Design review of an antibody Fv against a MIP18 family-like domain

The target was a MIP18 family-like domain-containing protein, and the sequence used may be a single domain of it.

Target sequence: MIEELSEENVRKILSVVKHPAIDRSLLDLGILKKITVEESRVIITLALPFSGIPKQIEDYLAHSVREPIKNLGYEVEVKTTVMNQEELQKFLAMEKEAWGI

Starting Fv: VH: QVQLVQSGAEVKKPGSSVKVSCKASGGGVGAYFIHWVRQAPGQGLEYLGYILQVIGLDNYNEKFKGRVTITADKSTSTAYMELSSLRSEDTAVYYCARHGFWPDYEGEHYWGQGTMVTVSS VL: DVVMTQSPLSLPVTLGQPASISCRSSQSLVDKDGDNLLYWFQQRPGQSPRRLIYKASIRASGVPDRFSGSGSGTDFTLKISRVEAEDVGVYYCMQSLQEPNTFGQGTKLEIK

Co-folded model of the target and the binder:
């Protein structure tokens, strides 16, 4: 009846969350990097293409992944890290393809 | 190549308003920070505010609160700055500047040519 | 507001000699990632400003390598290793850590 919250379930819920300026999901872009589920708490790690991203953008992205999980009644912590070179190249290719949609 | 082309010079009377446009030729405005900065004759740069339309965010220098409004129209790739209740000390060149989400991405950082606004009676 | 203080405000320099411009902020410009959110802009006579340096020390594309930025926290420096005639203009530092963005007063570089 009541399903347990798992990393897989959280990933599925967040798979529809899109970037505000790129017509791709945060998952496809590699921004949604890691999900850790503890009892009543979810830790979401976002990978950003560069350090020093404007706080306004960081706050927007964090909010977009926090709210769907918070609305299910879980505590959510959002952490950020910086993409490695491989992740960055994949991100830049998708940005070029899908920017402004 | 993106260019930011601003509207022409204006002469205004005290107490009126001015609306300066900033068109991004070869690019958009909605998914970028659009900043407005001014420079009185012989003076330094003074920051007015910004808009980031794609996430519904704007912010204004409190010094100009209530007098400045920054907007964007992504269908025409044009941003606007409106300054109301003009005073003689608002005489300045007004610049728009566009930058992307990352300072490391050079293809997204441009300044307009400036628009002279003269306020005189 | 973060107050940005430049010195000197006027900088006469002999062609081919080095120039150094100081910028001090009223509070630290280090963000949570350890980056200093400080910019340097150049405004040549009659022109719009252009970006020279971002994150305190990273040269923007197309900026000659005779320009360098350094510093951390509250104290920052722009250096020109060998001043050329085209370097005449006004140089501004700007912080972007705290809203609103704020500029230094500007440093006017002239050839003497």
């Amino acid at each position: 009846m009541i399903e347990e919250l798992s990393e897989e379930n959280v990933r599925k819920i967040l798979s529809v969350v899109k970037h505000p300026a790129i017509d791709r999901s945060l998952l496809d872009l590699g921004i949604l990097k890691k999900i850790t589920v503890e009892e009543s708490r979810v830790i979401i790690t976002l990978a950003l293409p560069f350090s020093g991203i404007p706080k306004q953008i960081e706050d927007y992205l964090a909010h977009s992944v926090r709210e769907p999980i918070k609305n299910l009644g879980y505590e959510v912590e959002v952490k950020t890290t910086v993409m490695n070179q491989e992740e960055l190249q994949k991100f830049l290719a998708m940005e070029k393809e899908a920017w402004g949609i | 190549q993106v260019q930011l082309v601003q509207s022409g010079a204006e002469v205004k009377k005290p107490g009126s308003s001015v609306k300066v446009s900033c068109k991004a030729s070869g690019g958009g405005v909605g998914a970028y920070f659009i900043h407005w900065v001014r420079q009185a004759p012989g003076q330094g740069l003074e920051y007015l505010g910004y808009i980031l339309q794609v996430i519904g965010l704007d912010n204004y220098n409190e010094k100009f609160k209530g007098r400045v409004t920054i907007t964007a129209d992504k269908s025409t790739s044009t941003a606007y700055m409106e300054l109301s209740s003009l005073r003689s000390e608002d005489t300045a060149v007004y610049y728009c500047a566009r930058h992307g989400f990352w300072p490391d991405y050079e293809g997204e950082h441009y300044w307009g040519q400036g628009t002279m606004v003269t306020v005189s009676s | 507001d973060v107050v940005m203080t430049q010195s000197p405000l006027s900088l006469p320099v002999t062609l081919g000699q080095p120039a150094s411009i100081s910028c001090r902020s009223s509070q630290s410009l280090v963000d949570k990632d350890g980056d200093n959110l400080l910019y340097w802009f150049q405004q040549r006579p009659g022109q719009s400003p252009r970006r020279l340096i971002y994150k305190a020390s990273i040269r923007a594309s197309g900026v000659p390598d005779r320009f360098s930025g350094s510093g951390s926290g509250t104290d920052f420096t722009l250096k020109i290793s060998r001043v050329e005639a085209e370097d005449v203009g006004v140089y501004y530092c700007m912080q972007s850590l705290q809203e609103p963005n704020t500029f230094g007063q500007g440093t006017k570089l002239e050839i003497k």

The site centred on two target loops, His19 to Ala21 and Pro49 to Pro54, and the helix bearing Gln56, Ile57, Glu58 and Tyr60. Thr80 and the more C-terminal Phe91, Glu95 and Trp99 also formed part of it. Binder residues are marked VH or VL, and unmarked residues belong to the target. Numbering runs sequentially along each chain and follows no antibody scheme.

Nothing here was measured: the structures and the effects on binding are a prediction model's estimates, presumably sensible ones. In each round a script made one or more swaps in the incumbent, the best design up to that point.

1. VH Phe101 to Ser was paired with VL Glu99 to Ala. The phenylalanine, in CDR-H3, had rested against target His19, Ala21 and Ile57, and the glutamate, in CDR-L3, had hydrogen-bonded to Gln56. Computed binding went down sharply, and the starting design remained the incumbent. The variant could not be placed on the target with confidence. Losing a ring from a largely nonpolar patch and losing a hydrogen bond could both have contributed.

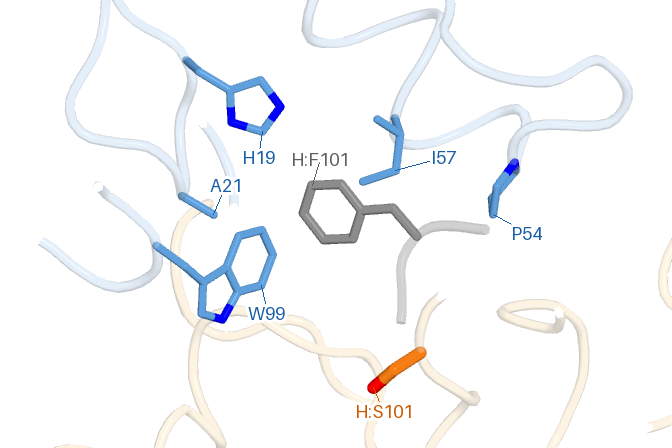
VH Phe101 to Ser is overlaid on the earlier pose, with the old side chain gray, the new one orange, and target His19, Ala21, Pro54, Ile57 and Trp99 blue. Dashes in these pictures mark polar contacts in a single prediction; some don't hold up in repeat predictions, and the text doesn't count them.

2. The swaps were VH Tyr32 to Pro in CDR-H1 and VH Ile55 to Asp in CDR-H2. The tyrosine had lain against target Trp99 and hydrogen-bonded to it, while the isoleucine had covered Pro20 and Tyr60. The variant was far inferior by the score. No reliable pose emerged, so the explanation is only chemical inference: proline cannot replace a tyrosine's ring or hydroxyl, and aspartate is costly to bury against nonpolar side chains.

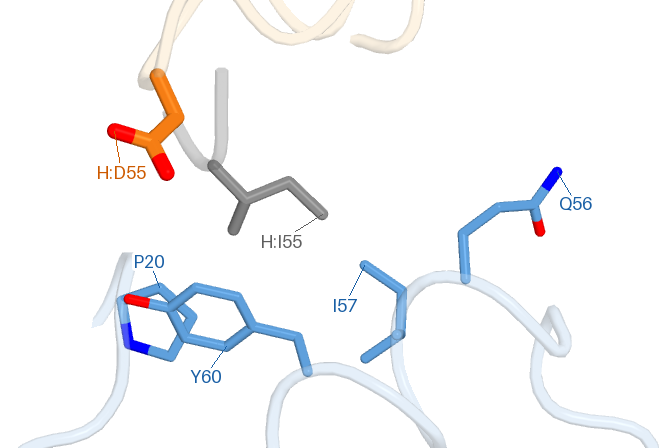
VH Ile55 to Asp is overlaid on the earlier pose beside target Pro20, Gln56, Ile57 and Tyr60.

3. This round combined VH Gly30 to Ser, VH Leu52 to Ile and VH His99 to Glu, one in each heavy-chain CDR. The leucine had only grazed target Ile57, and the other two had made no lasting contact. Computed binding went up greatly, and all three swaps entered the incumbent. VH Ile52 now sat against Gln56 and Ile57, and VH Ile55 reached Gln56, while VH Ser30 and VH Glu99 had no steady partner on the target. Less favorably, VH Phe33 lost Ile57, VH Phe101 lost His19 and Ala21, and VL Asp33 came near the like charge of Glu58. Isoleucine's branching may have fitted the helix better, but the other swaps could have helped by shaping the loops, so none can take the credit alone.

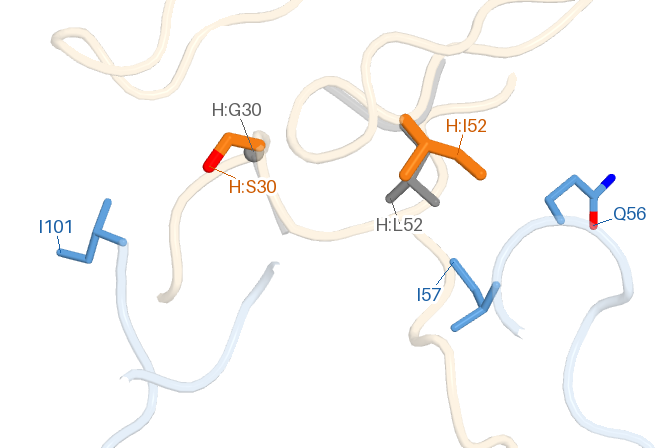
VH Leu52 to Ile and VH Gly30 to Ser are shown with target Gln56, Ile57 and Ile101.

4. VH Phe101 to Trp and VH Trp102 to Asn came with VL Lys55 to Tyr in CDR-L2. The phenylalanine had touched target Ile57, the tryptophan had nestled among Pro49, Phe50, Ile53, Phe91 and Glu95, and the lysine had hydrogen-bonded to the Ser51 backbone. By the score, the result was far inferior to the incumbent. VH Trp101 met His19 and Ile57 and VL Tyr55 lay on Gly52, but VH Asn102 kept only Phe50. The Fv shifted, and the hydrogen bond from VH Tyr50 to Gln56 was among the losses. A small polar amide probably could not fill the mostly hydrophobic pocket, though that swap was not isolated.

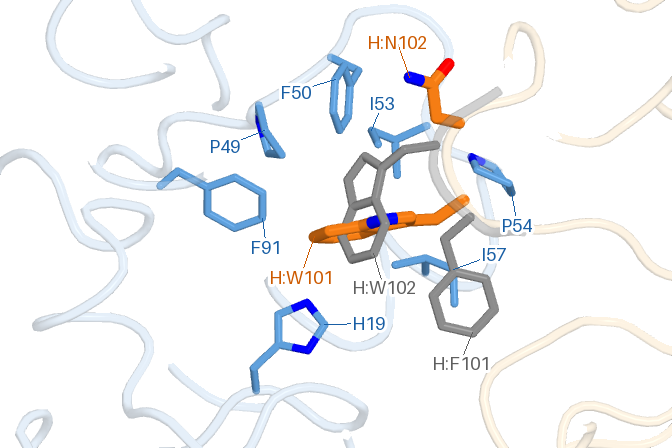
VH Phe101 to Trp and VH Trp102 to Asn appear among target His19, Pro49, Phe50, Ile53, Ile57 and Phe91.

5. VH Gly27 to Pro and VH Ser30 to His, both in CDR-H1, accompanied VH Val54 to Leu in CDR-H2. The glycine had brushed target Trp99, the serine had no regular partner, and the valine had leaned on Pro20. Computed binding fell a long way. VH Leu54 touched Ala21 as well as Pro20, but neither new CDR-H1 residue engaged the target, and VH Ala31 came off Trp99. Proline may have constrained the loop awkwardly, or the longer leucine may have nudged it away.

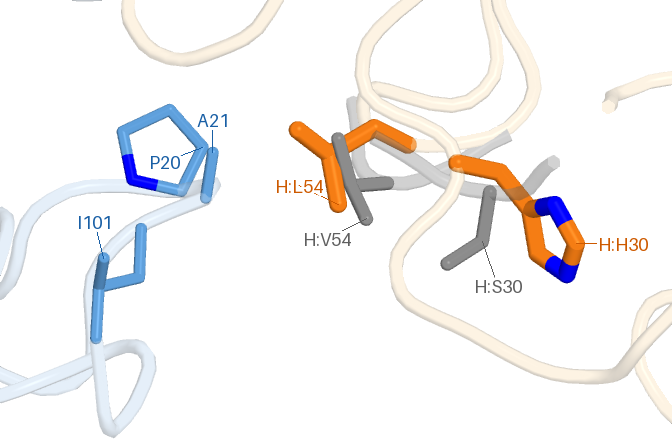
VH Val54 to Leu and VH Ser30 to His are drawn with target Pro20, Ala21 and Ile101.

6. The sole swap was VH Phe33 to Glu, in CDR-H1, where the ring had lain across target Pro54 and Gln56. It proved far inferior by the score, and the prediction gave no trustworthy complex. The loss belonged to this position alone, most likely because a flexible, charged side chain was a poor substitute for a flat nonpolar face against proline.

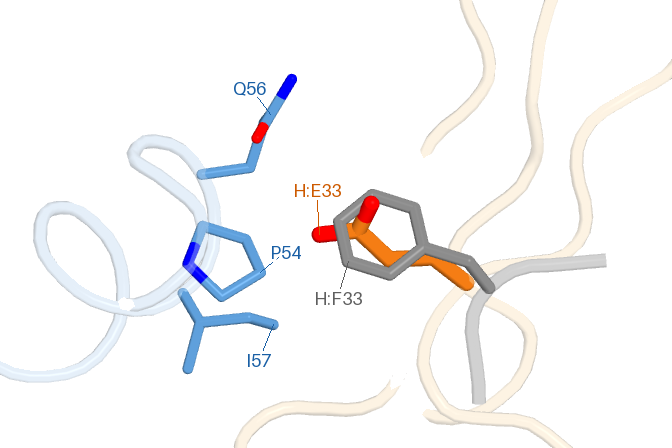
VH Phe33 to Glu is shown beside target Pro54, Gln56 and Ile57.

7. VH Ile55 to Ser was tried with VH Tyr105 to Leu in CDR-H3. The isoleucine had contacted target Pro20, Gln56 and Tyr60, and the tyrosine had contacted Phe50 and Leu92. There was a large drop in computed binding, and the position of the Fv became uncertain. Both swaps reduced the surface available for packing, which plausibly weakened separate parts of the interface at once.

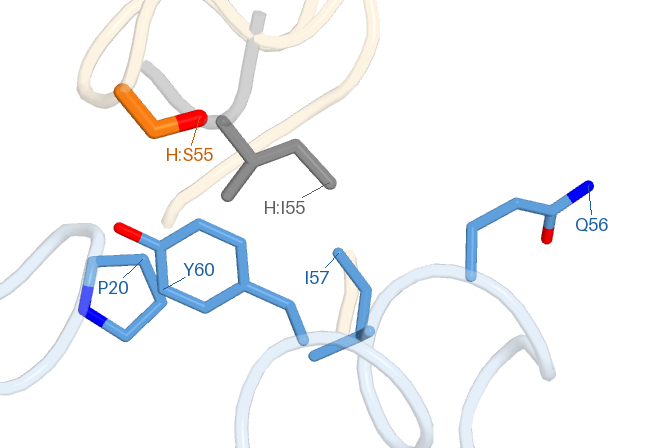
VH Ile55 to Ser appears with target Pro20, Gln56, Ile57 and Tyr60.

8. The round introduced VH Phe33 to Met, VH Tyr50 to Arg and VH Ile52 to Val. All three original residues had touched target Gln56, the tyrosine adding a hydrogen bond, while the phenylalanine also met Pro54 and the isoleucine met Ile57. The score put this variant far below the incumbent. It had no dependable pose from which to read contacts. Removing two rings, trimming a branch and adding a charge may have dismantled the surface that cradled the start of the helix.

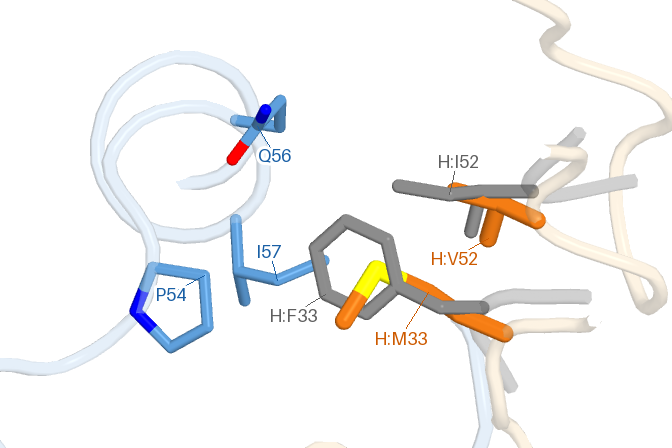
VH Phe33 to Met and VH Ile52 to Val are overlaid on the earlier pose near target Pro54, Gln56 and Ile57.

9. VH Val54 to Leu, VH Trp102 to Asn and VH Tyr105 to Thr were made together. The valine had touched target Pro20, the tyrosine Phe50 and Leu92, and the tryptophan its pocket of Pro49, Phe50, Ile53, Phe91 and Glu95. Computed binding went down steeply. In an altered pose, VH Asn102 merely skimmed Ala21 and Phe50, and VH Thr105 held nothing steadily. VH Leu54 again extended to Ala21, and VH Ala31 again left Trp99. The missing CDR-H3 rings were a likely cause, although the leucine may have shared the blame.

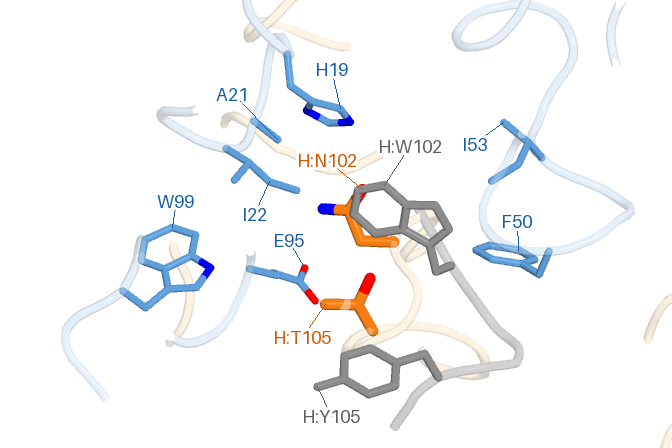
VH Trp102 to Asn and VH Tyr105 to Thr are shown with target His19, Ala21, Phe50, Ile53, Glu95 and Trp99.

10. VH Phe33 to Trp changed only the ring that faced target Pro54 and Gln56. The variant was superior by the score and became the incumbent. VH Trp33 kept both contacts and added Ile57. Elsewhere, VH Phe101 gained His19 and Pro20 and VH Trp102 gained Ile57, while VH Ile52 and VH Ile55 let go of Gln56. The broader indole seemed to cover this patch more fully, a preference for nonpolar surface that also fitted the glutamate result in round 6.

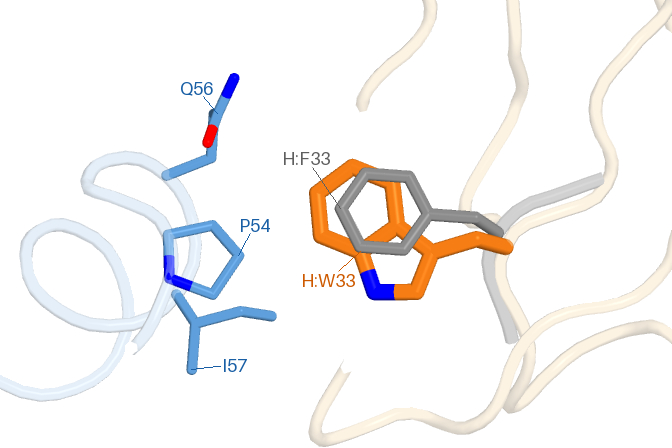
VH Phe33 to Trp is drawn against target Pro54, Gln56 and Ile57.

11. Both swaps lay in CDR-H3: VH Pro103 to Gly and VH Tyr105 to His. The proline had rested on target Pro54, and in this incumbent the tyrosine had touched Phe50 and hydrogen-bonded to Glu95. Computed binding went up, so the pair was carried forward. VH Gly103 scarcely reached Pro54, and VH His105 kept Phe50 without the hydrogen bond. These thinner contacts did not explain the gain. Glycine might have let the loop settle more comfortably, but neither swap was tested alone.

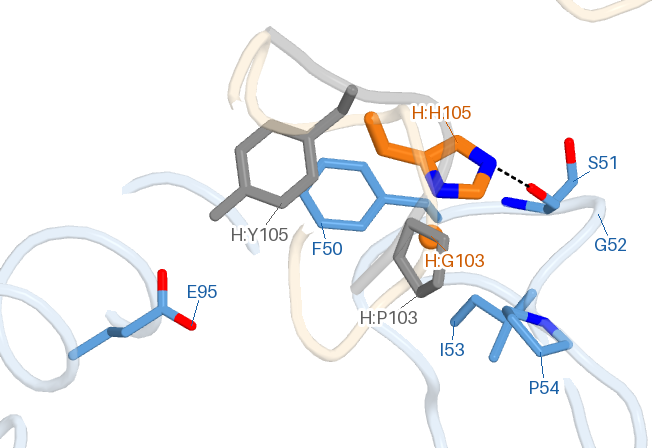
VH Tyr105 to His and VH Pro103 to Gly appear beside target Phe50 through Pro54 and Glu95.

12. VH Val54 to Tyr replaced the small branched side chain next to target Pro20. The design came out far inferior by the score. VH Tyr54 touched Ala21 in place of Pro20. Although VH Ser30 picked up Trp99, VH Ala31 lost its contact with that residue and VH Tyr32 its hydrogen bond, and VH Trp102 parted from His19. The ring was probably too large for the space and displaced neighboring CDR-H1, echoing the leucine variants at this position.

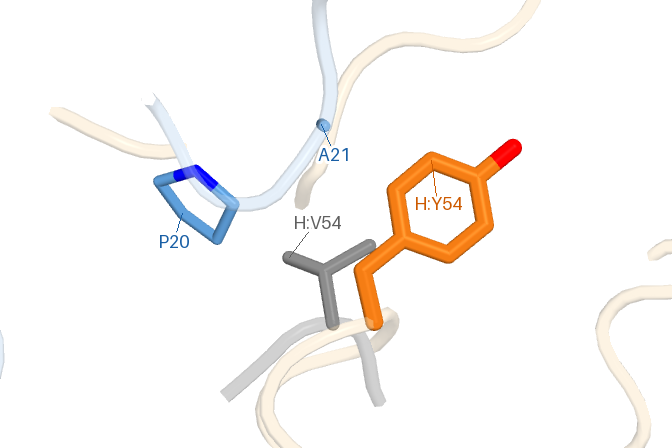
VH Val54 to Tyr is shown with target Pro20 and Ala21.

13. VH Tyr32 to Trp was combined with VH Tyr50 to Ile. The first tyrosine had both packed against and hydrogen-bonded to target Trp99, and the second had hydrogen-bonded to Gln56. Computed binding declined. Neither replacement kept a stable hold on the target, and VL Lys32 also lost its bond to Thr80. New contacts from VH Val54 to Ala21 and VH Ile55 to Gln56 evidently did not compensate. Tyrosine's pairing of a ring with a hydroxyl probably mattered at one or both positions.

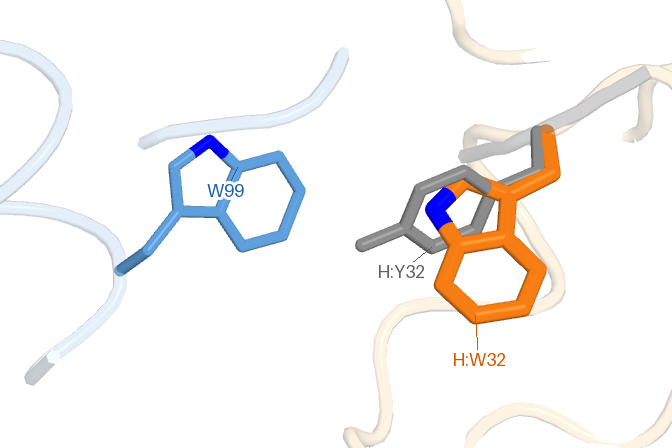
VH Tyr32 to Trp is drawn with target Trp99.

14. The swaps were VH Ile55 to Tyr, VH His105 to Asp and, in CDR-L1, VL Asp33 to Gln. The isoleucine had met target Pro20 and Tyr60, and the histidine Phe50. The aspartate had touched Ser51 and hydrogen-bonded to the Gly52 backbone, close to the negative charge of Glu58. The variant was inferior by a wide margin on the score and yielded no convincing pose. Any relief of charge repulsion was apparently outweighed, perhaps by crowding at VH position 55, a carboxylate beside Phe50, or loss of the backbone bond.

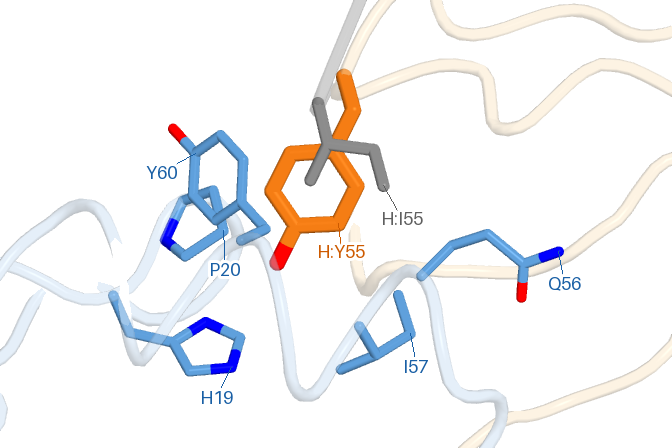
VH Ile55 to Tyr is overlaid on the earlier pose with target His19, Pro20, Gln56, Ile57 and Tyr60.

15. VH Phe101 to Ile stood alone, replacing a ring that had spanned target His19, Pro20 and Ile57. Computed binding went down. VH Ile101 retained only Ile57, and VH Tyr50 lost its hydrogen bond to Gln56. Hydrophobicity was apparently not enough here, since the shorter side chain did not bridge from the helix to the His19 loop.

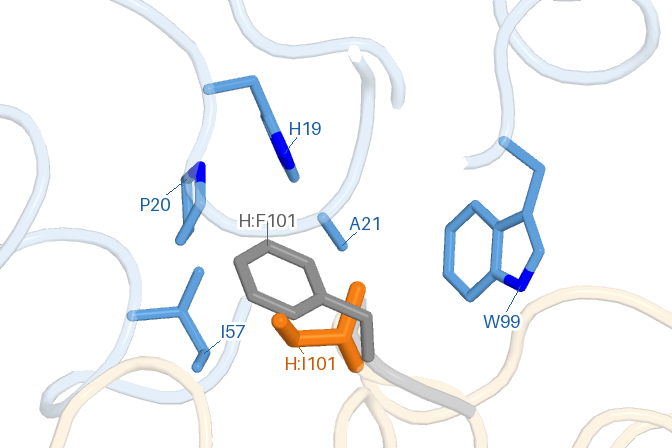
VH Phe101 to Ile appears among target His19, Pro20, Ala21, Ile57 and Trp99.

16. VH Leu57 to His altered a CDR-H2 residue that had lain alongside target Gln56. Computed binding was essentially unchanged, and the incumbent kept its leucine. VH His57 made the same contact, and VH Ile55 regained Gln56. Resting against a polar glutamine probably did not demand a strictly hydrophobic side chain.

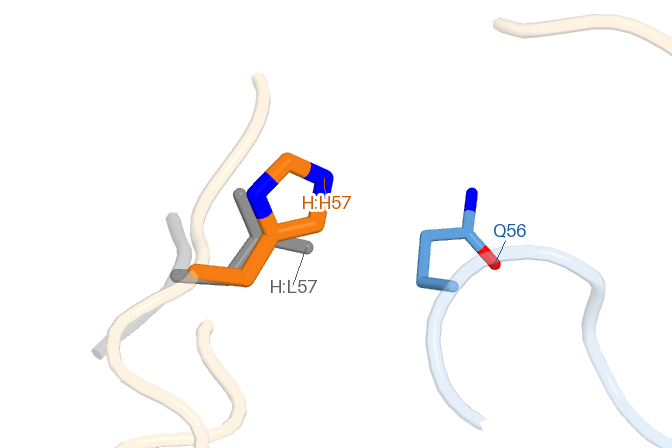
VH Leu57 to His is shown next to target Gln56.

17. VH Tyr32 to Asp was paired with VL Lys32 to Thr in CDR-L1. The tyrosine had held target Trp99 by packing and a hydrogen bond, and the lysine had formed a salt bridge with Glu58 and a hydrogen bond with Thr80. The result was inferior by the score. Neither shorter residue engaged the target consistently, VL Asp33 lost Ser51 and Gly52, and VH Tyr50 lost its bond to Gln56. VH Phe101 did reach Trp99, and VL Lys55 bonded to the Gly52 backbone. The forfeited interactions likely outweighed these gains, though the share of each swap was unknown.

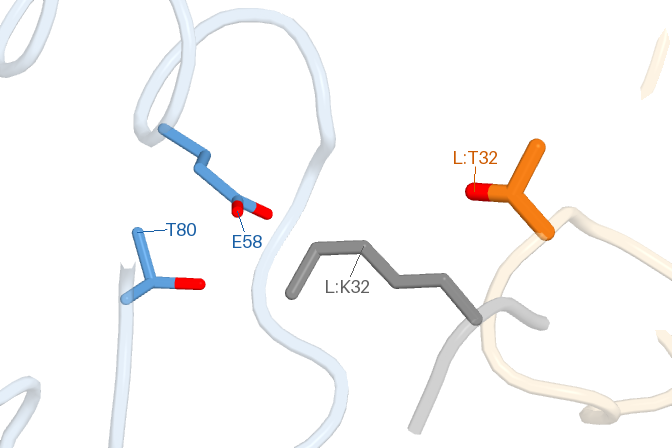
VL Lys32 to Thr is drawn with target Glu58 and Thr80.

18. VH Gly28 to Thr, VH Trp33 to Phe and VH Leu57 to Met were applied together. The glycine, in CDR-H1, had made glancing contact with target Ile101, the tryptophan had covered Pro54, Gln56 and Ile57, and the leucine had touched Gln56. Computed binding dropped, and the incumbent stood. VH Phe33 and VH Met57 kept their predecessors' partners, VH Thr28 had no steady one, and VL Asp35 no longer packed against Gly52. VH Tyr50 and VH Ile55 gained packing with Gln56. The contacts explained little. A smaller ring at VH position 33 was a plausible cause given round 10, but the other swaps could not be excluded.

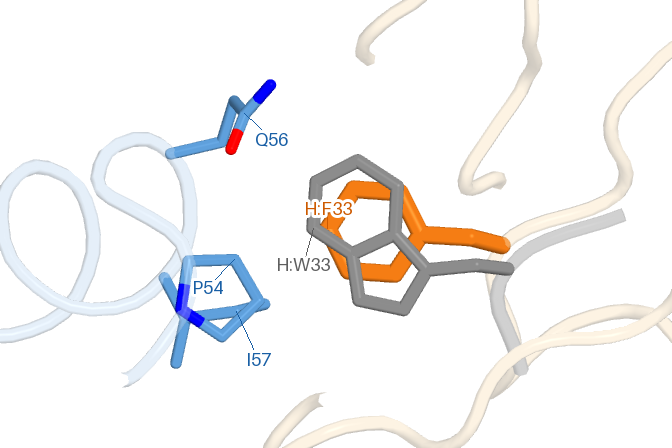
VH Trp33 to Phe appears beside target Pro54, Gln56 and Ile57.

The best design overall was the incumbent from round 11, which was far superior to the start by the score and had a confidently predicted interface. It carried VH Gly30 to Ser, VH Phe33 to Trp, VH Leu52 to Ile, VH His99 to Glu, VH Pro103 to Gly and VH Tyr105 to His, with VL unchanged.

Final Fv: VH: QVQLVQSGAEVKKPGSSVKVSCKASGGGVSAYWIHWVRQAPGQGLEYLGYIIQVIGLDNYNEKFKGRVTITADKSTSTAYMELSSLRSEDTAVYYCAREGFWGDHEGEHYWGQGTMVTVSS VL: DVVMTQSPLSLPVTLGQPASISCRSSQSLVDKDGDNLLYWFQQRPGQSPRRLIYKASIRASGVPDRFSGSGSGTDFTLKISRVEAEDVGVYYCMQSLQEPNTFGQGTKLEIK

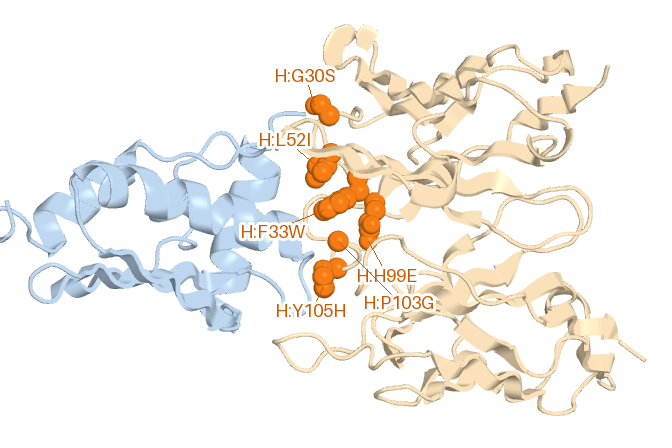
The whole final complex is shown with the target pale blue, the binder pale orange, and the side chains that differ from the start as orange spheres.

The predictions favored an aromatic core on the heavy chain. Single swaps supported VH Trp33 over target Pro54, Gln56 and Ile57, and VH Phe101 between Ile57 and the His19 loop. VH Trp102 filled the pocket around Phe50, Ile53 and Phe91, although it was only ever replaced alongside other residues. Beside this core, the favored design used compact, branched hydrophobic side chains, with VH Val54 on Pro20 and VH Ile55 on Pro20 and Tyr60. VH Ser30, VH Ile52 and VH Glu99 were favored as a set, as were VH Gly103 and VH His105, the latter keeping a ring against Phe50. VH position 57 accepted leucine or histidine.

Around the core, the predictions favored keeping the polar partners, on evidence from combined swaps only. These were VH Tyr32 for target Trp99, VH Tyr50 and VL Glu99 for Gln56, VL Lys32 for Glu58 and Thr80, and VL Asp33, VL Asp35 and VL Lys55 for the loop at Ser51 and Gly52. The clearest things to avoid for predicted binding were glutamate at VH position 33, a bulky ring at VH position 54 and a shorter aliphatic side chain at VH position 101. Small polar residues at VH positions 55 and 102 also appeared only in variants whose computed binding went down sharply.